# Mutating a minibinder against DNA polymerase III subunit chi

The target is DNA polymerase III subunit chi from Alteromonas.

Target sequence: MPQVVFHALSSEQQAPQRACELVADAYTKRQRCRILCATQKQAEEVDELLWQFPADRFIPHNMYGEGPASGTPVEICWQPQQIEKCHVIVNLTDELVSNPQQFLFIYDFVPADEDAKQKARLRYKHYQQAGYAMQFESVEN

Starting binder: QKLSKELIKIAKTYTEEEIIKLKKELLKIKKEYDKKGIEPPDEVKELYYIIKNLQWYYFIYHLNR

The two are predicted to dock like this:
Amino acid sequence: MPQVVFHALSSEQQAPQRACELVADAYTKRQRCRILCATQKQAEEVDELLWQFPADRFIPHNMYGEGPASGTPVEICWQPQQIEKCHVIVNLTDELVSNPQQFLFIYDFVPADEDAKQKARLRYKHYQQAGYAMQFESVEN
Amino acid sequence: QKLSKELIKIAKTYTEEEIIKLKKELLKIKKEYDKKGIEPPDEVKELYYIIKNLQWYYFIYHLNR
């Protein structure tokens, strides 16, 4: 069963930037990661962002359909069918991650926007009711 | 094609520290354009493409067993 972690975001924080931090940390632990974006345009933005951040580290990454045949440790996707078994999935969508048992960690977000926050609470409850191990990371913890 | 072969040769000779240094120099240039809100010239865009591919070849050749 995966560990499902919900990261709270302040009104000044953006989920894509936090996602880049999370996969950079996972890469130092030799974990393979997928970032699931809502659209291909968002995936392109995340691909560019991971080039910029973190500035002091080399994080090999590629968008689905690009890169080497064997893939890289951090792959950026925008359709559920582009997701394969890996250690970490970072969910930038407002939907549940399909087939959660194929991951060790599922990272999700609780945005500051009230409507998006409510959607995140529903995802949290769904995973909790399904019996997954839950963790919540506060902004000001 | 010919550019890919040259990038593979470069990737074989680079250390991880050299890749990070190259990335830092490129990001410094990109930050200048981002601050001004100006689209980078074609030469800088070409450099982004080259370094992006270099990271993949470096990973495959040195880190992917």
């Amino acid at each position: 069963m995966p560990q499902v972690v919900f990261h709270a975001l302040s009104s000044e924080q953006q989920a894509p930037q936090r996602a880049c931090e999370l996969v950079a940390d996972a890469y130092t632990k030799r974990q393979r990661c997928r970032i699931l974006c809502a659209t291909q345009k968002q995936a392109e933005e995340v691909d560019e962002l991971l080039w910029q951040f973190p500035a002091d580290r080399f994080i090999p990454h590629n968008m689905y359909g690009e890169g080497p045949a064997s893939g890289t440790p951090v792959e950026i996707c925008w359709q559920p069918q582009q997701i394969e078994k890996c250690h970490v999935i970072v969910n930038l969508t407002d939907e549940l991650v399909s087939n959660p048992q194929q991951f060790l960690f599922i990272y999700d977000f609780v945005p500051a926007d009230e409507d998006a926050k409510q959607k995140a609470r529903l995802r949290y409850k769904h995973y909790q009711q399904a019996g997954y191990a839950m963790q919540f990371e506060s902004v000001e913890n | 094609q010919k550019l890919s072969k040259e990038l593979i040769k470069i990737a074989k000779t680079y250390t991880e520290e050299e890749i990070i240094k190259l990335k830092k120099e490129l990001l410094k240039i990109k930050k200048e354009y981002d601050k001004k809100g100006i689209e980078p010239p074609d030469e800088v865009k070409e450099l982004y493409y080259i370094i992006k591919n270099l990271q993949w070849y470096y990973f495959i050749y040195h880190l992917n067993r």

All structures and binding outcomes here are computed predictions, not measurements.

## K52H and Y58V

Q: What do K52H and Y58V do to the starting binder?

A: Predicted binding is weaker. Both mutations shorten side chains in the binder's third helix, but neither version has a reliable placement on the target, so contacts cannot explain the difference.

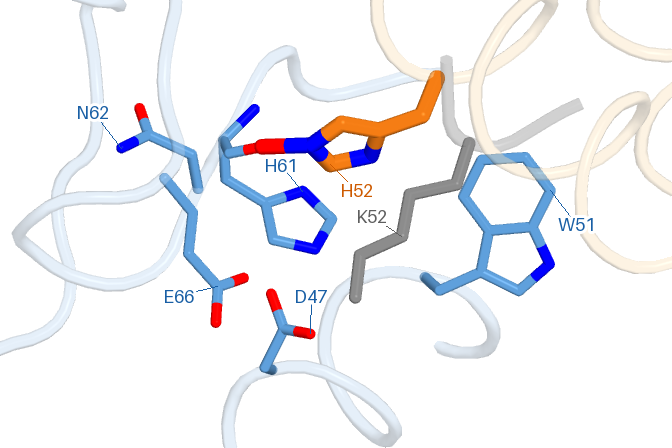
K52H near target Asp47, Trp51 and His61, with the old side chain gray, the new one orange and target residues blue. In every panel, a dashed line is a polar contact in that particular model; the description keeps to bonds found in a majority of the models.

## K30Q and W56V

Q: How does the starting binder take K30Q with W56V?

A: Predicted binding barely changes. Gln30, in the second helix, hydrogen-bonds to target Trp51, and Val56, in the third, rests against target Pro68 and Thr72. These contacts bring no net gain, and the starting binder remains the parent sequence.

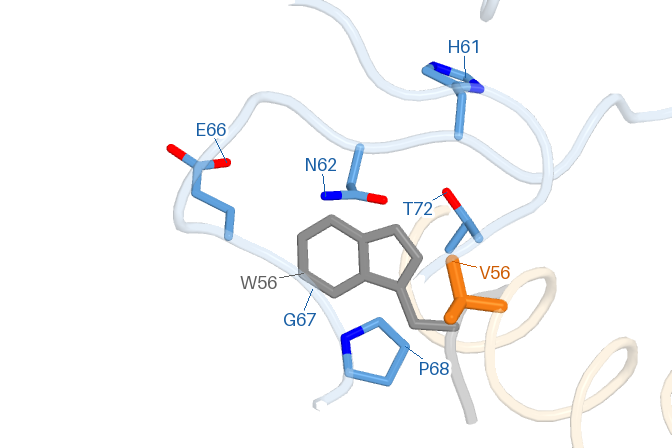
W56V near target Glu66, Pro68 and Thr72.

## K23Q and K24Q

Q: What if the second helix carries K23Q and K24Q?

A: Predicted binding is much stronger. The binder, previously unsettled, now docks in a defined position. Gln23 lies against target Trp51 and hydrogen-bonds to its backbone, while Gln24 bonds to the backbone of target Trp51 and Ala55.

Glutamine's neutral amide can both donate and accept hydrogen bonds, and is probably easier to bury than a charged lysine. The mutations share the credit, and this variant becomes the parent sequence.

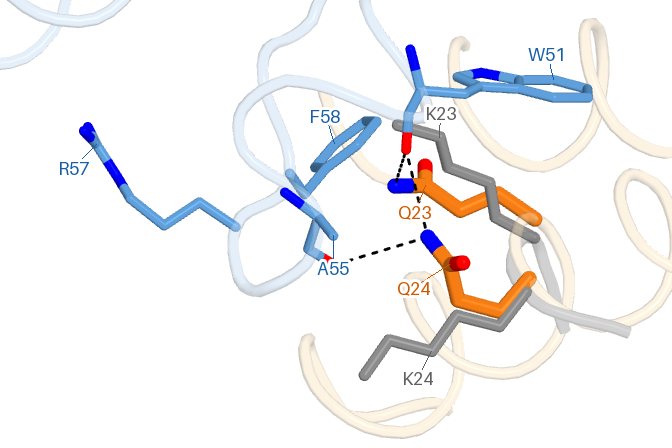
K23Q and K24Q near target Trp51, Ala55 and Arg57, with the old binder laid onto the new pose.

## Y48K and F59W

Q: How does this parent fare with Y48K and F59W in the third helix?

A: The pair weakens predicted binding. Lys48 stays against target Trp51 but trades tyrosine's hydrogen bond to target Asp47 for a salt bridge with Glu48. Trp59 meets target Pro60, Thr72 and Pro73, as phenylalanine does. Elsewhere, binder Glu16 leaves target Phe58 and binder Gln55 leaves Trp51. The larger ring may shift the binder, though either mutation could be responsible.

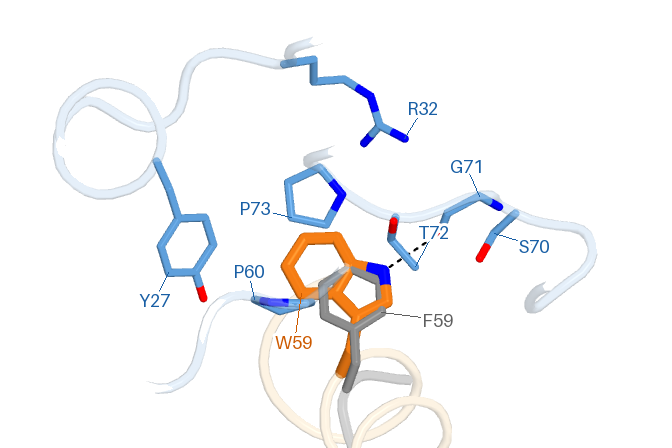
F59W near target Pro60, Thr72 and Pro73.

## L26V

Q: What follows from L26V in the second helix?

A: Binding is predicted to be weaker. Leu26 touches target Trp51, whereas the shorter valine has no lasting target contact. Polar contacts also rearrange, and binder Asp34 comes close to the like-charged target Glu48. Leucine's reach toward the tryptophan seems useful.

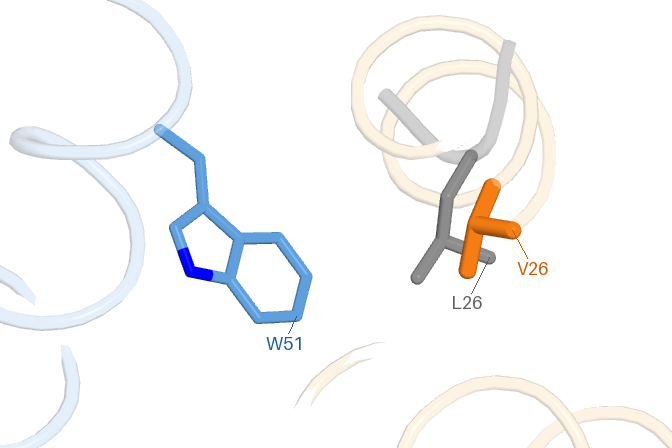
L26V beside target Trp51.

## Q55N

Q: What does Q55N do in the third helix?

A: It weakens predicted binding. Gln55 contacts target Trp51 and Phe58 and hydrogen-bonds to the former. Asparagine, one carbon shorter, keeps only Phe58, and binder Tyr48 loses its bond to target Asp47. The same amide on a shorter arm apparently cannot span both rings.

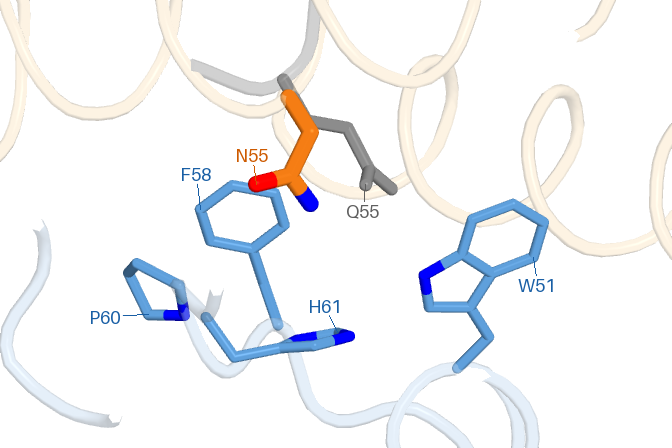
Q55N near target Trp51 and Phe58.

## I20V

Q: How does the second helix respond to I20V?

A: Predicted binding stays about level. Valine keeps isoleucine's contacts with target Arg57 and Phe58 and adds Asp56, while binder Glu16 gains a hydrogen bond to the Phe58 backbone. A smaller branched hydrophobe seems sufficient, but with no clear gain the parent keeps Ile20.

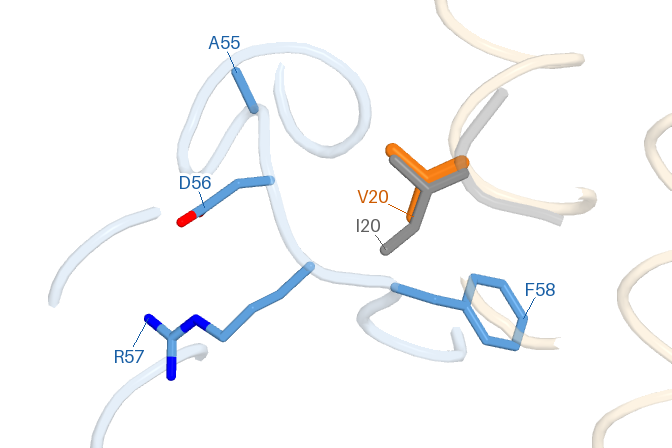
I20V near target Asp56, Arg57 and Phe58.

## I19S and K30N

Q: What happens with I19S and K30N together?

A: Predicted binding is far weaker, and the binder loses its defined placement. In the parent, Ile19 sits against target Phe58 and Lys30 forms a salt bridge with target Glu48. These second-helix mutations remove both a hydrophobic surface and a charge, and the trial cannot separate their costs.

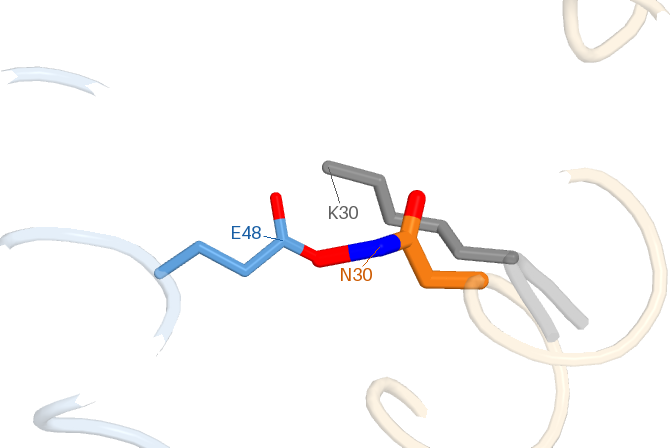
K30N beside target Glu48.

## K30E and Y48K

Q: What comes of combining K30E with Y48K?

A: Predicted binding is essentially unchanged, so the parent stays. Glu30 replaces the salt bridge to target Glu48 with a like-charge encounter, but hydrogen-bonds to target Trp51. Lys48 now pairs with Glu48 and still touches Trp51, which binder Gln55 leaves.

One lysine may be standing in for the other. The result also hints that F59W and I19S drive the earlier losses, without isolating either.

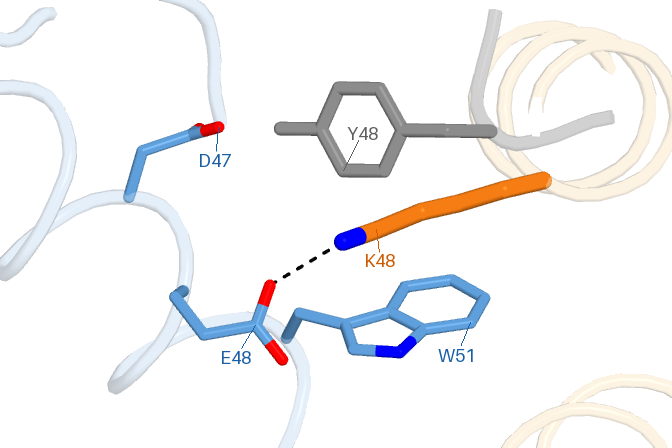
Y48K near target Asp47, Glu48 and Trp51.

## I51M

Q: What is the effect of I51M in the third helix?

A: The prediction is for weaker binding. Both side chains touch target Trp51, but with methionine, binder Leu26 loses that ring, and the hydrogen bonds from binder Tyr48 to Asp47 and Gln55 to Trp51 disappear. New polar contacts elsewhere do not compensate. The longer, more flexible chain may disturb the fit around the tryptophan.

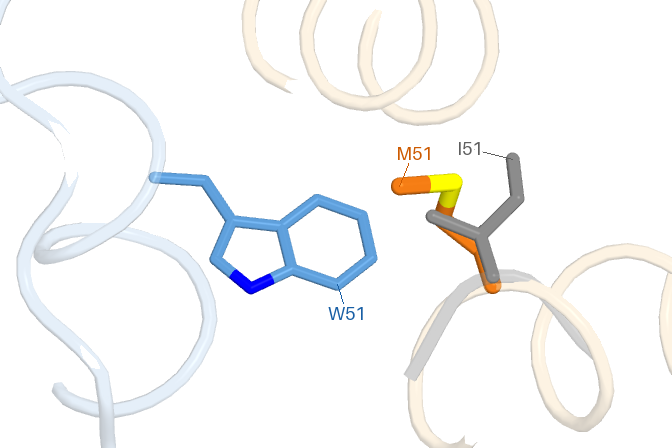
I51M beside target Trp51.

## F59L

Q: How does F59L compare with the parent?

A: Its predicted binding is weaker. Leucine touches the same target Pro60, Thr72 and Pro73, and binder Lys52 even gains a salt bridge with target Glu66, so the contacts alone do not explain the loss. Aromatic rings stack well on prolines, and phenylalanine may simply fit this surface better.

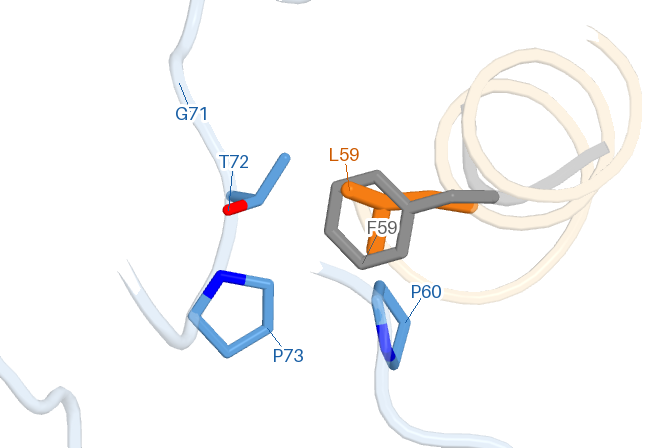
F59L near target Pro60, Thr72 and Pro73.

## I19H

Q: What does I19H do on its own?

A: Predicted binding falls sharply, and no reliable docking remains. Ile19 offers target Phe58 a purely nonpolar surface, while histidine brings a polar ring of a different shape. Together with the serine variant, this suggests that position 19 needs a hydrophobic side chain.

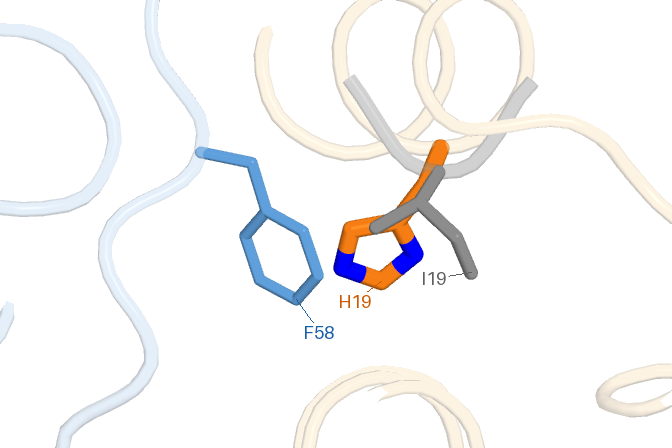
I19H beside target Phe58.

## F59K

Q: What about F59K?

A: Much weaker binding is predicted, with the binder no longer settling in place. Lysine puts a flexible, charged chain where Phe59 meets target Pro60, Thr72 and Pro73. These residues offer no opposite charge, which may explain why lysine costs more than leucine.

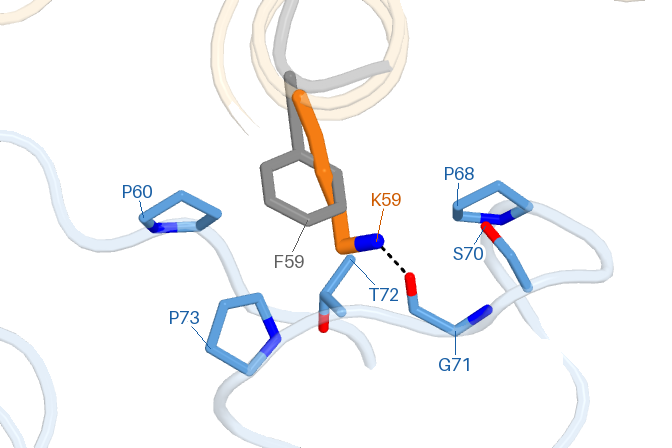
F59K near target Pro60, Thr72 and Pro73.

## K52M and I60V

Q: How do K52M and I60V affect the parent?

A: They leave predicted binding far weaker and the placement uncertain. Lys52 forms a salt bridge with target Asp47, hydrogen-bonds to His61 and leans on Trp51, while Ile60 touches target Pro68. Methionine can make neither of lysine's polar links in the same way, and valine has less reach. Either third-helix mutation could contribute.

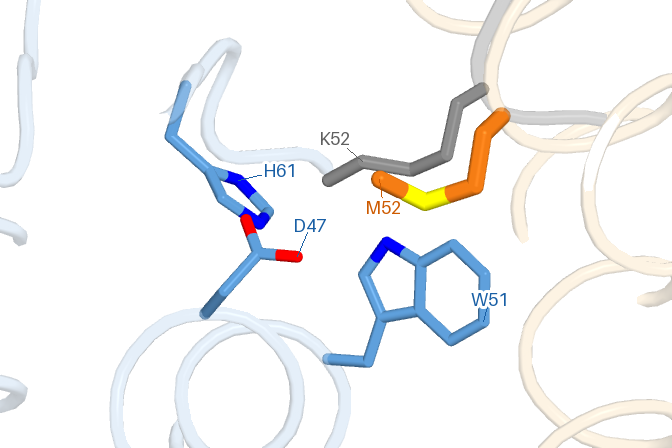
K52M near target Asp47, Trp51 and His61, with the variant laid onto the earlier design's pose.

## I20Q and N64L

Q: What is the result of I20Q with N64L?

A: Predicted binding is much weaker. Gln20 keeps target Phe58 but exchanges isoleucine's snug contact with Arg57 for a backbone hydrogen bond, and binder Gln55 moves off target Trp51. Position 64, in the binder's tail, only grazes target Ser70 in either form. Polarity at position 20 is the likelier cause, since valine is tolerated there, but it is not tested alone.

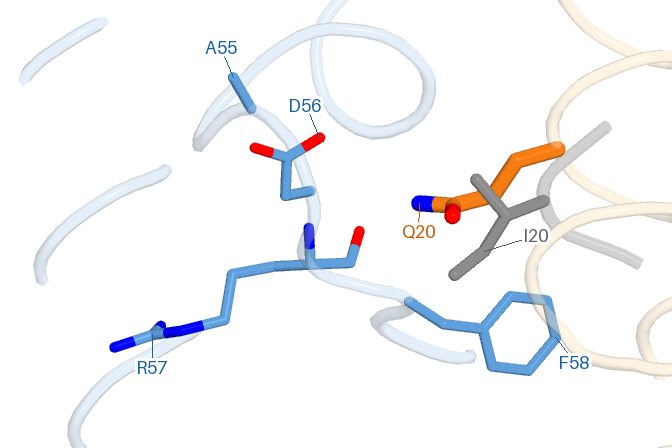
I20Q near target Arg57 and Phe58.

## K52D

Q: What happens when K52D reverses a charge?

A: Predicted binding becomes far weaker, with no dependable placement. A short, negative side chain replaces the lysine that pairs with target Asp47 and reaches His61 and Trp51. Repulsion and lost reach are both plausible, and would fit the poor showing of every variant lacking this lysine.

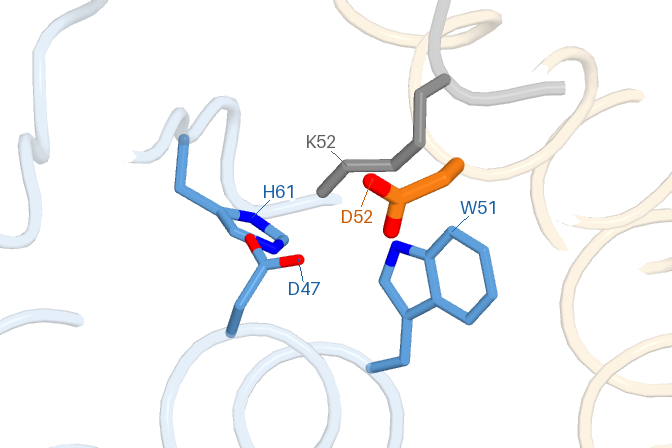
K52D near target Asp47, Trp51 and His61, with the variant laid onto the earlier design's pose.

## F59S and L63A

Q: How does the third helix fare with F59S and L63A?

A: Predicted binding drops steeply, and the docking becomes uncertain. Phe59 covers target Pro60, Thr72 and Pro73, and Leu63 touches target Phe58. Small replacements probably leave both patches poorly covered. This agrees with the other trials at position 59, though the share due to L63A is unknown.

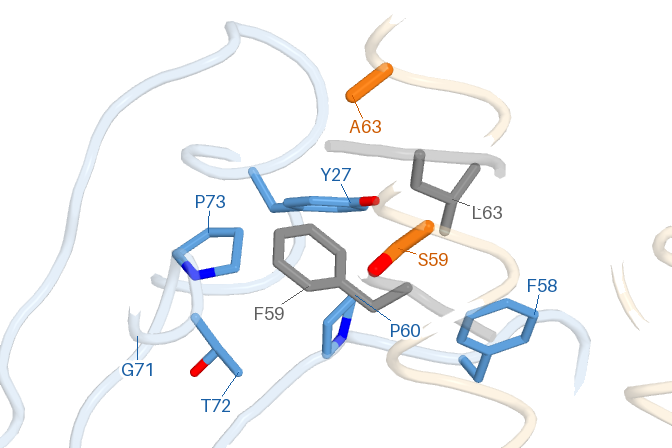
F59S and L63A near target Phe58, Pro60, Thr72 and Pro73.

## L27F and Q55E

Q: What do L27F and Q55E do together?

A: Predicted binding is far weaker, and the binder has no settled position. In the parent, Leu27 of the second helix touches target Glu48, Trp51 and Gln52, while Gln55 spans target Trp51 and Phe58. Burying glutamate's charge between those rings could be costly, but the phenylalanine's part cannot be separated.

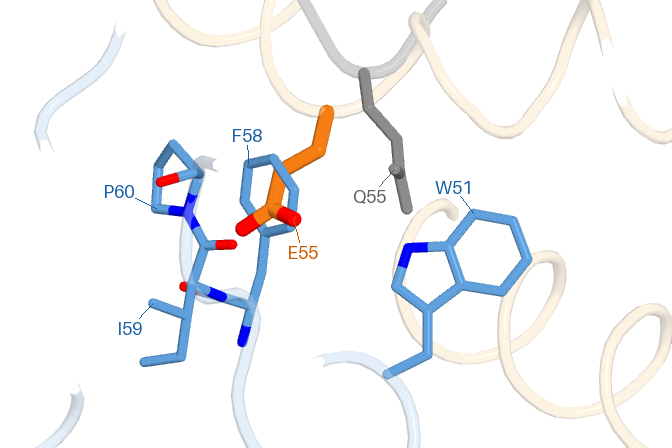
Q55E near target Trp51 and Phe58, with the variant laid onto the earlier design's pose.

## L27W

Q: And what does L27W do?

A: Predicted binding is much stronger, and the mutation joins the parent sequence. Trp27 keeps target Glu48 and Gln52, gives up Trp51, and reaches Leu49 and Phe53. The broad ring probably covers hydrophobic surface that leucine cannot reach, which also points toward Q55E as the trouble in the previous trial.

Binder Lys52 leaves Trp51 and gains a salt bridge with target Glu66, though that bridge also appears in variants with weaker predicted binding. The hydrogen bonds from binder Tyr48 to Asp47 and Gln55 to Trp51 vanish, so neither seems essential.

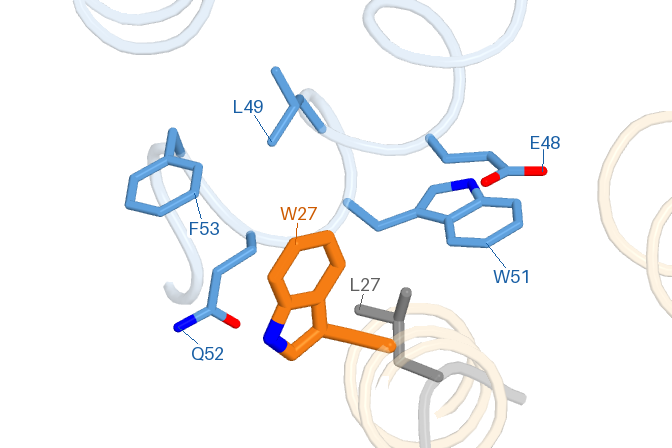
L27W near target Glu48, Leu49, Gln52 and Phe53.

## The resulting design

The best design carries K23Q, K24Q and L27W. It has a confidently modelled interface and much stronger predicted binding than the starting binder.

Final binder: QKLSKELIKIAKTYTEEEIIKLQQELWKIKKEYDKKGIEPPDEVKELYYIIKNLQWYYFIYHLNR

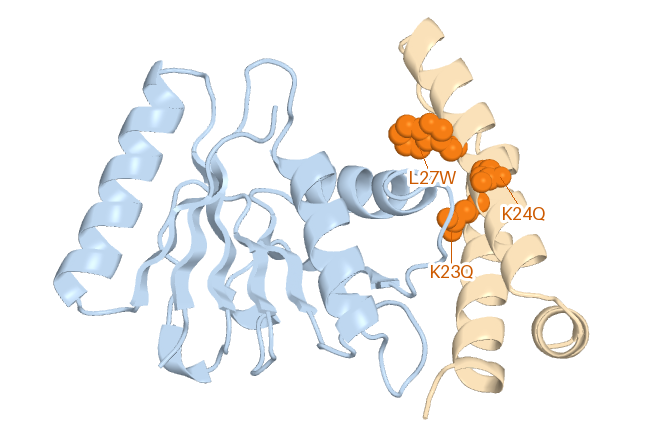
The whole final complex, with the target pale blue, the binder pale orange and side chains that differ from the start as orange spheres.

## What this target wants from a binder

The predictions favor hydrophobic cover for target Trp51 and Phe58. Binder Leu26 and Tyr48 meet the tryptophan, while Ile19, Ile20 and Leu63 surround the phenylalanine, with valine also acceptable at position 20. Alongside, they favor tryptophan at binder position 27, reaching target Leu49 and Phe53, and phenylalanine at 59, against target Pro60, Thr72 and Pro73.

Among polar residues, they favor glutamines at binder positions 23 and 24 to hydrogen-bond with the target backbone, and lysine at 52 to pair with target Asp47 and Glu66. Isoleucine at 51 and glutamine at 55 are preferred over the replacements tried. The lysine facing target Glu48 seems able to come from binder position 30 or 48.

The predictions argue against polar side chains at binder positions 19 and 59, and probably 20, against shortening 26 or 55, and against negative charge at 52 and probably 55. An extra hydrogen bond or salt bridge is not enough to favor a mutation that loosens the hydrophobic fit.